The binder, an antibody Fv, covered a largely helical face of an antibiotic biosynthesis monooxygenase from Actinomycetes, where basic side chains lay beside a hydrophobic patch. All structures and binding effects described here were computed, and none was measured.

Target sequence: MLVLNRFLVPPDTQDDFREQAHAALAALAGCPGYLSGRLARALEDTAAWTLVTEWESVGAYRRALGNFDVKVHATPLLARSLDEPSAFETLAAAGPGEPVTETASDRAAESWR

Starting design: VH: EVKLLESGPGLVQPSQTLSLTCTVSGFSLLDYGVSWVRQPPGKGLEWIAAILVEGIKFYNSALKSRLSINRDTSKSQVFLKMNSLQTEDTAIYFCTRDIEEGVLDYWGPGTMVTVSS VL: DIQMTQSPPSLSASLGDKVTITCQASQDVYNDVAWYQQKPGKAPRQLIRYASQLQLGTPSRFSGSGSGRDFSFSISNVASEDIASYYCLQDYDFDTFGAGTKLEIK

Co-folded model of the target and the binder:
Amino acid sequence: MLVLNRFLVPPDTQDDFREQAHAALAALAGCPGYLSGRLARALEDTAAWTLVTEWESVGAYRRALGNFDVKVHATPLLARSLDEPSAFETLAAAGPGEPVTETASDRAAESWR
Amino acid sequence: EVKLLESGPGLVQPSQTLSLTCTVSGFSLLDYGVSWVRQPPGKGLEWIAAILVEGIKFYNSALKSRLSINRDTSKSQVFLKMNSLQTEDTAIYFCTRDIEEGVLDYWGPGTMVTVSS
Amino acid sequence: DIQMTQSPPSLSASLGDKVTITCQASQDVYNDVAWYQQKPGKAPRQLIRYASQLQLGTPSRFSGSGSGRDFSFSISNVASEDIASYYCLQDYDFDTFGAGTKLEIK
């Protein structure tokens, strides 16, 4: 499972934002089921930032949001995310030199019309 | 003290859209998430959706295509919509606080929704 | 989705009996199982989390055990106030309730 949070960060607040994002990553990284995380800034727009974290399951991420350090250090930052989808199921992955591994969707089959 | 209260239309016709509101007090939606659970008459509990503290949303996979969950944190309200209602959607609908580790610790009294022509 | 197979669907017990309810998960859910009590006409109440941890205010005659895929919930010394439906819940990946067990007193 991937969680992708996007932010618009005014230039005069970016040092404070980066410090908060480091604390958020540290708190999230201490939780069971955390796999990886990255803070990144867009190359073409320095006000556009993203925090990407990877989790073993939906439940792992939900439990992480209940952790005290996460509530203090991460949740205030995550609440600043742009209002758009942030949770993504992993449908395929590949490691270095590895074949693509596919994962079945957890969503029920849908009828498109 | 922690409280949740559901409100809704009571009776709706098939193919219509259900709109439910959960009003919470005693905690902030910035601190805890909310889940919706339903129970058809004489049957078991079914979890249907959640919205967590940062606004992330999760849906029961069988119902996903018909569901929408949203919130207004300043009004302490969570909203559930369900499209294309059918008679099997007749149930008591509960909202419940989703705390750390995904535990549903406080529940509203539930609101009955009857889908009938 | 993770399925939770709960059994039995109903139980009839005498006061003072011990009863046991089981849930089996369709995959490993570790200890991410809770047990809920729902008295007639009331909202559910969590009794147990993490398979075996009693919530505050849960009488000690309630117990839970198990890990992985197989879970048990027991009531020792059944009392009249235990008339309810009981549900397991896994919260490892989304939430899935068992079908429930209705407890009645003879």

Binder residues are prefixed HC (heavy chain) or LC (light chain), and unprefixed residues belong to the target. Numbering runs sequentially along each chain and follows no antibody scheme.

In the starting model, CDR-H2 lay across V58, Y61, L65, T75 and L78. HC D98 and LC D95 formed salt bridges with R62, as did LC D32 and LC D91 with R63. Each mutant was built on and compared with the incumbent, the best design up to that point.

## Mutant 1: HC F58W

The binder bearing HC F58W was predicted to bind less well than the incumbent, and the mutation was dropped. In CDR-H2, the phenylalanine had rested against M1, V58, R62 and A87. The tryptophan mutant could not be placed reliably on the target, so its contacts remained unknown. The larger indole may have been too bulky for the site.

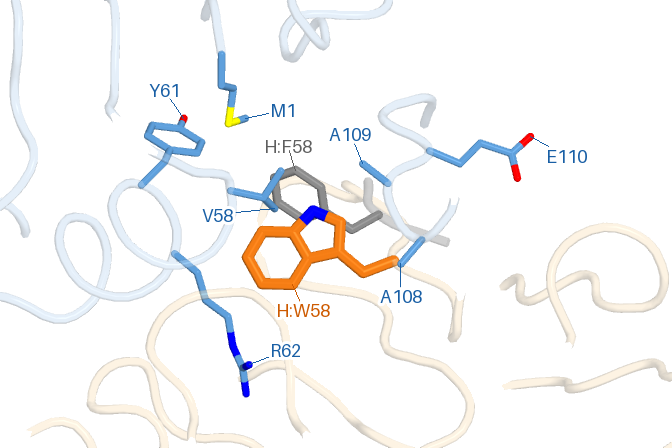
HC F58W near M1, V58, Y61 and R62, with the old side chain in gray, the new one in orange and target residues in blue. The close-ups each come from a single predicted structure, whose polar contacts are dashed; the discussion ignores those that don't recur across predictions.

## Mutant 2: HC V103I + LC D32Y

In predicted binding, HC V103I + LC D32Y was superior to the incumbent, and both mutations were carried forward. In CDR-L1, LC Y32 packed against R63 where the aspartate had formed a salt bridge, and the bridge from LC D91 to R63 also disappeared. HC 103, in CDR-H3, made no persistent target contact as either valine or isoleucine. An aromatic ring can lie favorably along an arginine, which might have offset the lost charge pairing, but neither mutation was tested alone.

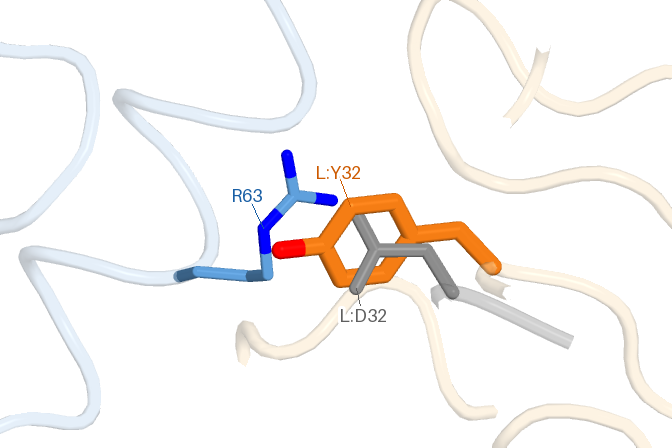
LC D32Y beside R63.

## Mutant 3: HC E54Y

Set against the incumbent, HC E54Y was computed to bind more tightly and took its place. The CDR-H2 tyrosine kept the glutamate's hydrogen bond to Y61 and its packing on L65 and L78, and additionally reached A79. A neutral ring with a polar tip probably suited this hydrophobic patch better than a carboxylate did. Elsewhere, HC V53 met L65 and LC D91 regained its salt bridge to R63, while HC I56 lost touch with V3 and A87.

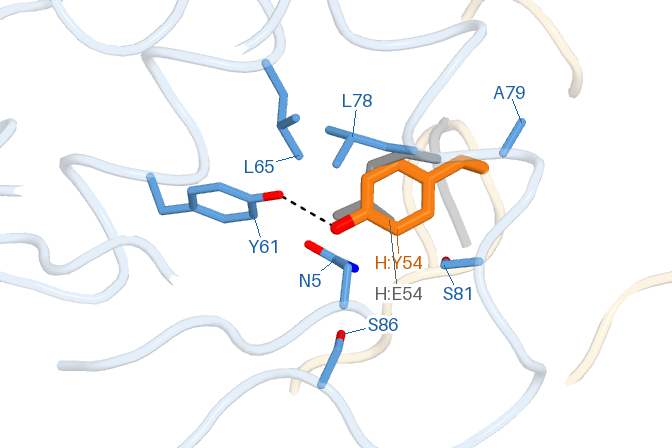
HC E54Y among Y61, L65, L78 and A79.

## Mutant 4: HC E101D

According to the prediction, HC E101D bound about as well as the incumbent, and it was not retained. Both acids at this CDR-H3 position only grazed R62 and R63, so shortening the side chain apparently had little to disturb.

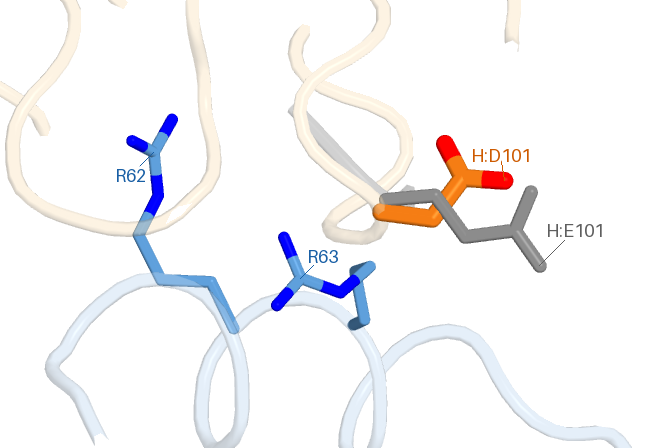
HC E101D near R62 and R63.

## Mutant 5: HC E100D

Modelled engagement of the target was essentially unchanged by HC E100D, and the incumbent stood. The CDR-H3 glutamate had formed a salt bridge with K71, whereas the shorter aspartate lay against G66. The bridge thus seemed dispensable in this background, perhaps because water competes strongly for surface charges.

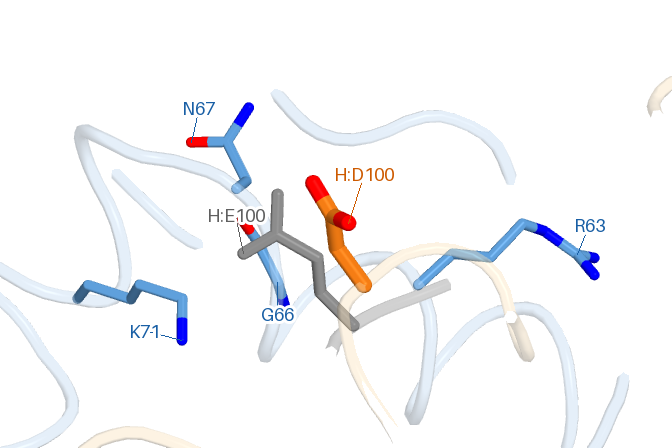
HC E100D with G66 and K71.

## Mutant 6: LC Y30K

LC Y30K enhanced predicted binding and was carried forward. The CDR-L1 tyrosine had made no lasting contact with the target, but the lysine formed a salt bridge with the loop residue E56. The gain plausibly came from giving an idle position a long, positive side chain within reach of an acid.

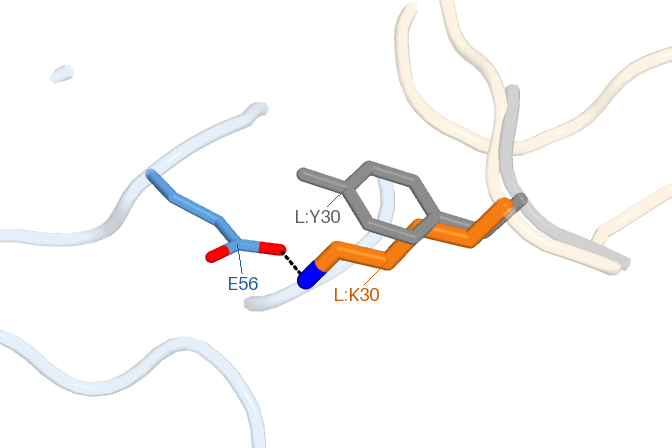
LC Y30K beside E56.

## Mutant 7: HC V53L + HC Y54D

The binder bearing HC V53L + HC Y54D was expected to hold the target less well than the incumbent and was discarded. HC L53 added L65 and K71 to the valine's contact with T75. HC D54 still hydrogen-bonded to Y61 and packed on Y61, L65 and L78, but fell short of A79. HC I56 recovered V3 and A87, and HC K57 paired with D83, while the backbone hydrogen bond from HC D31 to K71 was lost. Returning an acid to the hydrophobic patch was a plausible cost, although the leucine's share could not be separated.

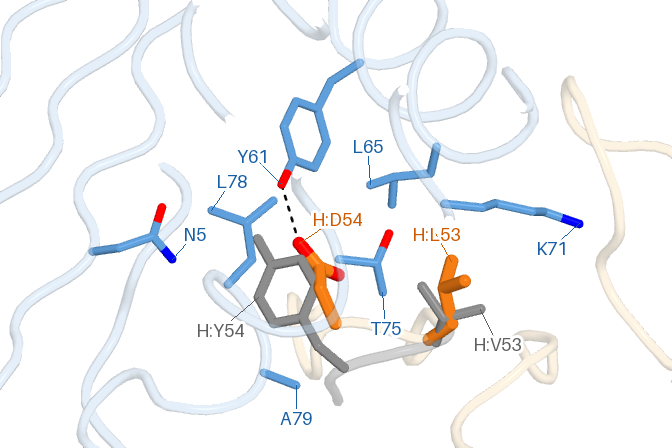
HC V53L + HC Y54D with Y61, L65, K71, T75, L78 and A79.

## Mutant 8: LC Y32Q + LC D95Q

In predicted binding, LC Y32Q + LC D95Q was far inferior to the incumbent, and neither mutation was kept. LC Q32 still packed on R63 and added a hydrogen bond to it. In CDR-L3, LC Q95 touched R62 but, being neutral, could not reproduce the aspartate's salt bridge. LC K30 also lost its pairing with E56. The missing ring, the missing charge pairs or both could have been responsible.

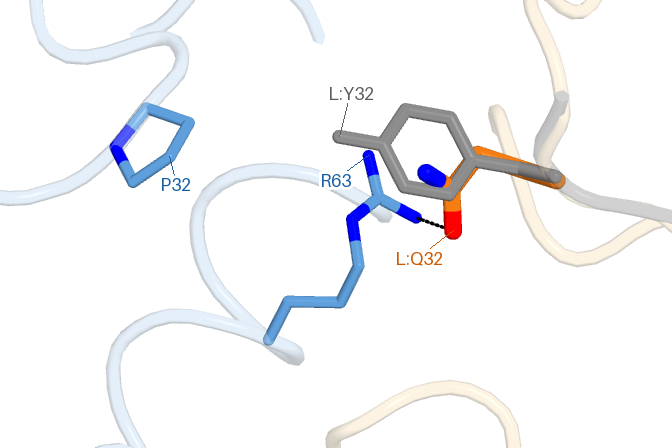
LC Y32Q with P32 and R63.

## Mutant 9: HC L52Y

Compared with the incumbent, HC L52Y was computed to bind much more weakly and was rejected. The CDR-H2 leucine had packed against both R62 and L65. Tyrosine stayed on R62 and hydrogen-bonded to it but gave up L65, while LC D93 gained packing on V58 and a backbone hydrogen bond to R62. A compact nonpolar fit therefore appeared to matter more here than added polar contacts.

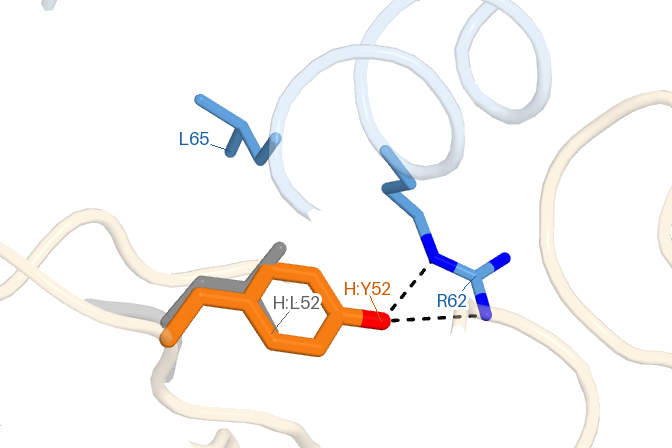
HC L52Y beside R62 and L65.

## Mutant 10: HC Y54L

The prediction had HC Y54L binding less well than the incumbent, so the tyrosine stayed. Leucine packed on T75, L78 and A79 but lost L65 and all contact with Y61, including the hydrogen bond. HC V53 came off T75, and LC F94 picked up R107. Hydrophobicity alone seemed insufficient at this position, where tyrosine both spanned the patch and offered a hydroxyl.

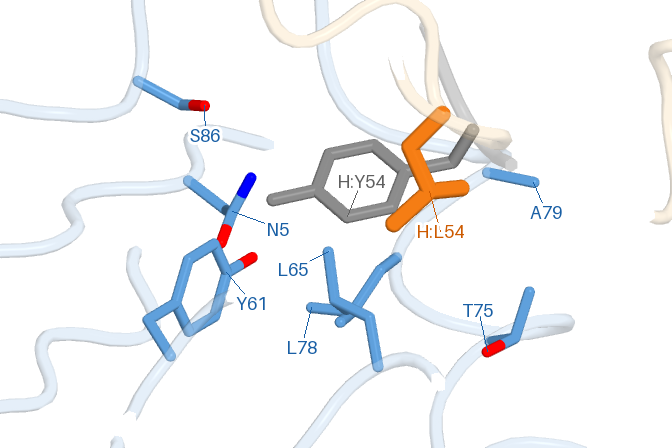
HC Y54L among Y61, L65, T75, L78 and A79.

## Mutant 11: LC Y32S + LC D95G

Modelled engagement fell steeply with LC Y32S + LC D95G, and the pair was dropped. Serine scarcely reached R63, on which the tyrosine had packed, and glycine forfeited the salt bridge to R62 without making any stable contact. HC I56 regained A87. As in mutant 8, each arginine lost a partner at the same time, so the cost could not be apportioned.

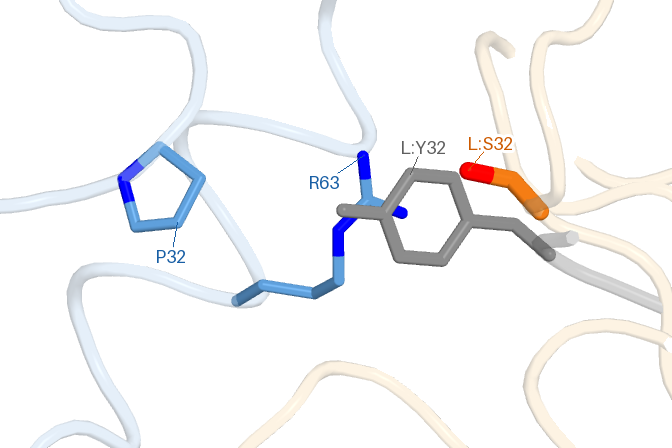
LC Y32S with P32 and R63.

## Mutant 12: HC F58E

HC F58E greatly diminished predicted binding and was not adopted. As with tryptophan, no trustworthy bound arrangement emerged. Although R62 was close, a carboxylate was presumably a poor substitute for a ring lying against the nonpolar M1, V58 and A87.

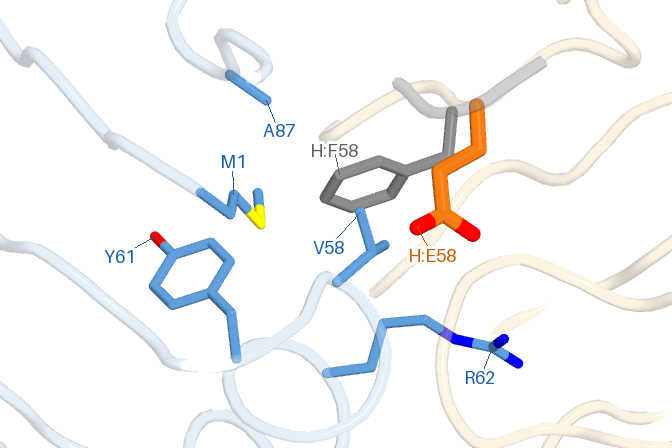
HC F58E near M1, V58, R62 and A87.

## Mutant 13: HC Y59E

The binder bearing HC Y59E was predicted to bind about as well as the incumbent, which remained in place. The CDR-H2 tyrosine had not engaged the target consistently. The glutamate mutant made a backbone hydrogen bond with the loop residue R107, but this new contact brought no evident benefit.

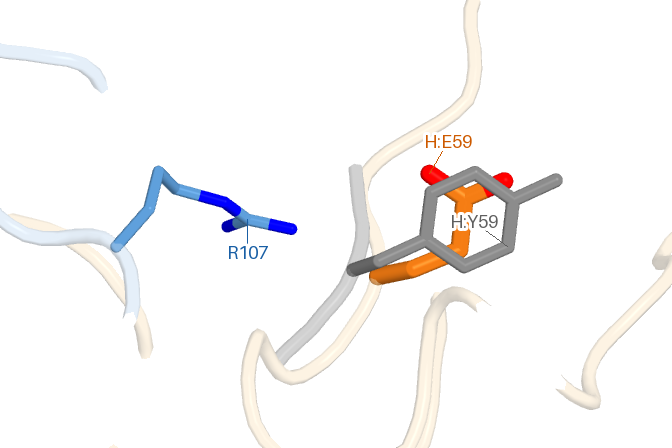
HC Y59E beside R107.

## Mutant 14: LC Y92L

In computed binding, LC Y92L was inferior to the incumbent and was set aside. This CDR-L3 position kept its backbone hydrogen bonds to S57 and G59, but leucine lost the tyrosine's packing on E56 and S57. The ring therefore seemed to contribute beyond the main-chain anchoring.

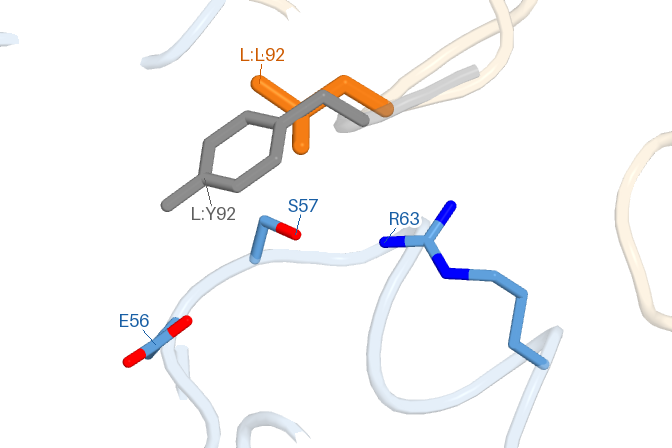
LC Y92L with E56, S57 and R63.

## Mutant 15: HC Y54N + HC E100D

Against the incumbent, HC Y54N + HC E100D was predicted to bind far more weakly and was discarded. HC N54 kept the hydrogen bond to Y61 and contact with L65, but no longer packed on Y61, L78 or A79. HC D100 lay against G66, giving up the glutamate's salt bridge to K71, packing on L65 and main-chain hydrogen bond to R63. HC V53 left T75, and HC K64 met E110. Because HC E100D alone had made little difference, the lost ring was the likelier cause, although that comparison involved an earlier incumbent in which the glutamate made fewer contacts.

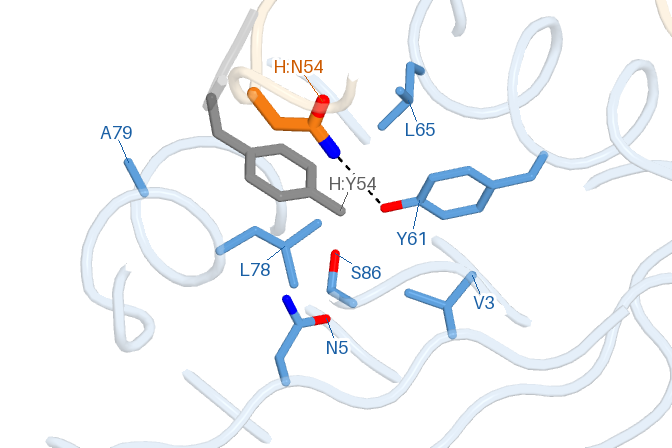
HC Y54N among Y61, L65, L78 and A79.

## The final design and the target's preferences

The best design overall was mutant 6, which carried HC E54Y + HC V103I + LC Y30K + LC D32Y. It was predicted to bind far better than the starting design, and its interface was modelled with confidence.

Final design: VH: EVKLLESGPGLVQPSQTLSLTCTVSGFSLLDYGVSWVRQPPGKGLEWIAAILVYGIKFYNSALKSRLSINRDTSKSQVFLKMNSLQTEDTAIYFCTRDIEEGILDYWGPGTMVTVSS VL: DIQMTQSPPSLSASLGDKVTITCQASQDVKNYVAWYQQKPGKAPRQLIRYASQLQLGTPSRFSGSGSGRDFSFSISNVASEDIASYYCLQDYDFDTFGAGTKLEIK

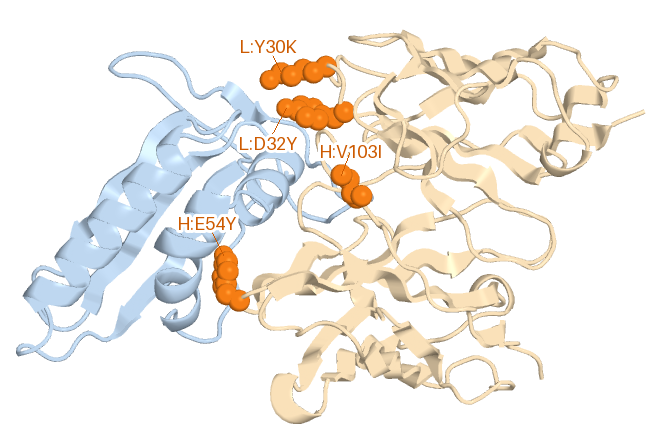
The whole final complex, with the target in pale blue, the binder in pale orange and side chains that differ from the start as orange spheres.

On the hydrophobic side of the site, the predictions favored tyrosine at HC 54, bonding to Y61 while covering L65, L78 and A79. They also favored keeping leucine at HC 52, against R62 and L65, and phenylalanine at HC 58, against M1, V58, R62 and A87. Near E56, they preferred lysine at LC 30 for a salt bridge and tyrosine at LC 92 for packing.

Around the arginines, the favored arrangement placed HC D98 and LC D95 against R62 and LC Y32 against R63. HC D98 was never varied, however, and the other two, like HC I103, were changed only in combination. The conservative swaps at HC 100 and HC 101, and glutamate at HC 59, made little difference.

The predictions argued against a bulkier or acidic residue at HC 58, tyrosine at HC 52, smaller side chains at HC 54, leucine at LC 92, and removing the LC 32 ring together with the LC 95 charge. New hydrogen bonds did not compensate where close packing had been lost.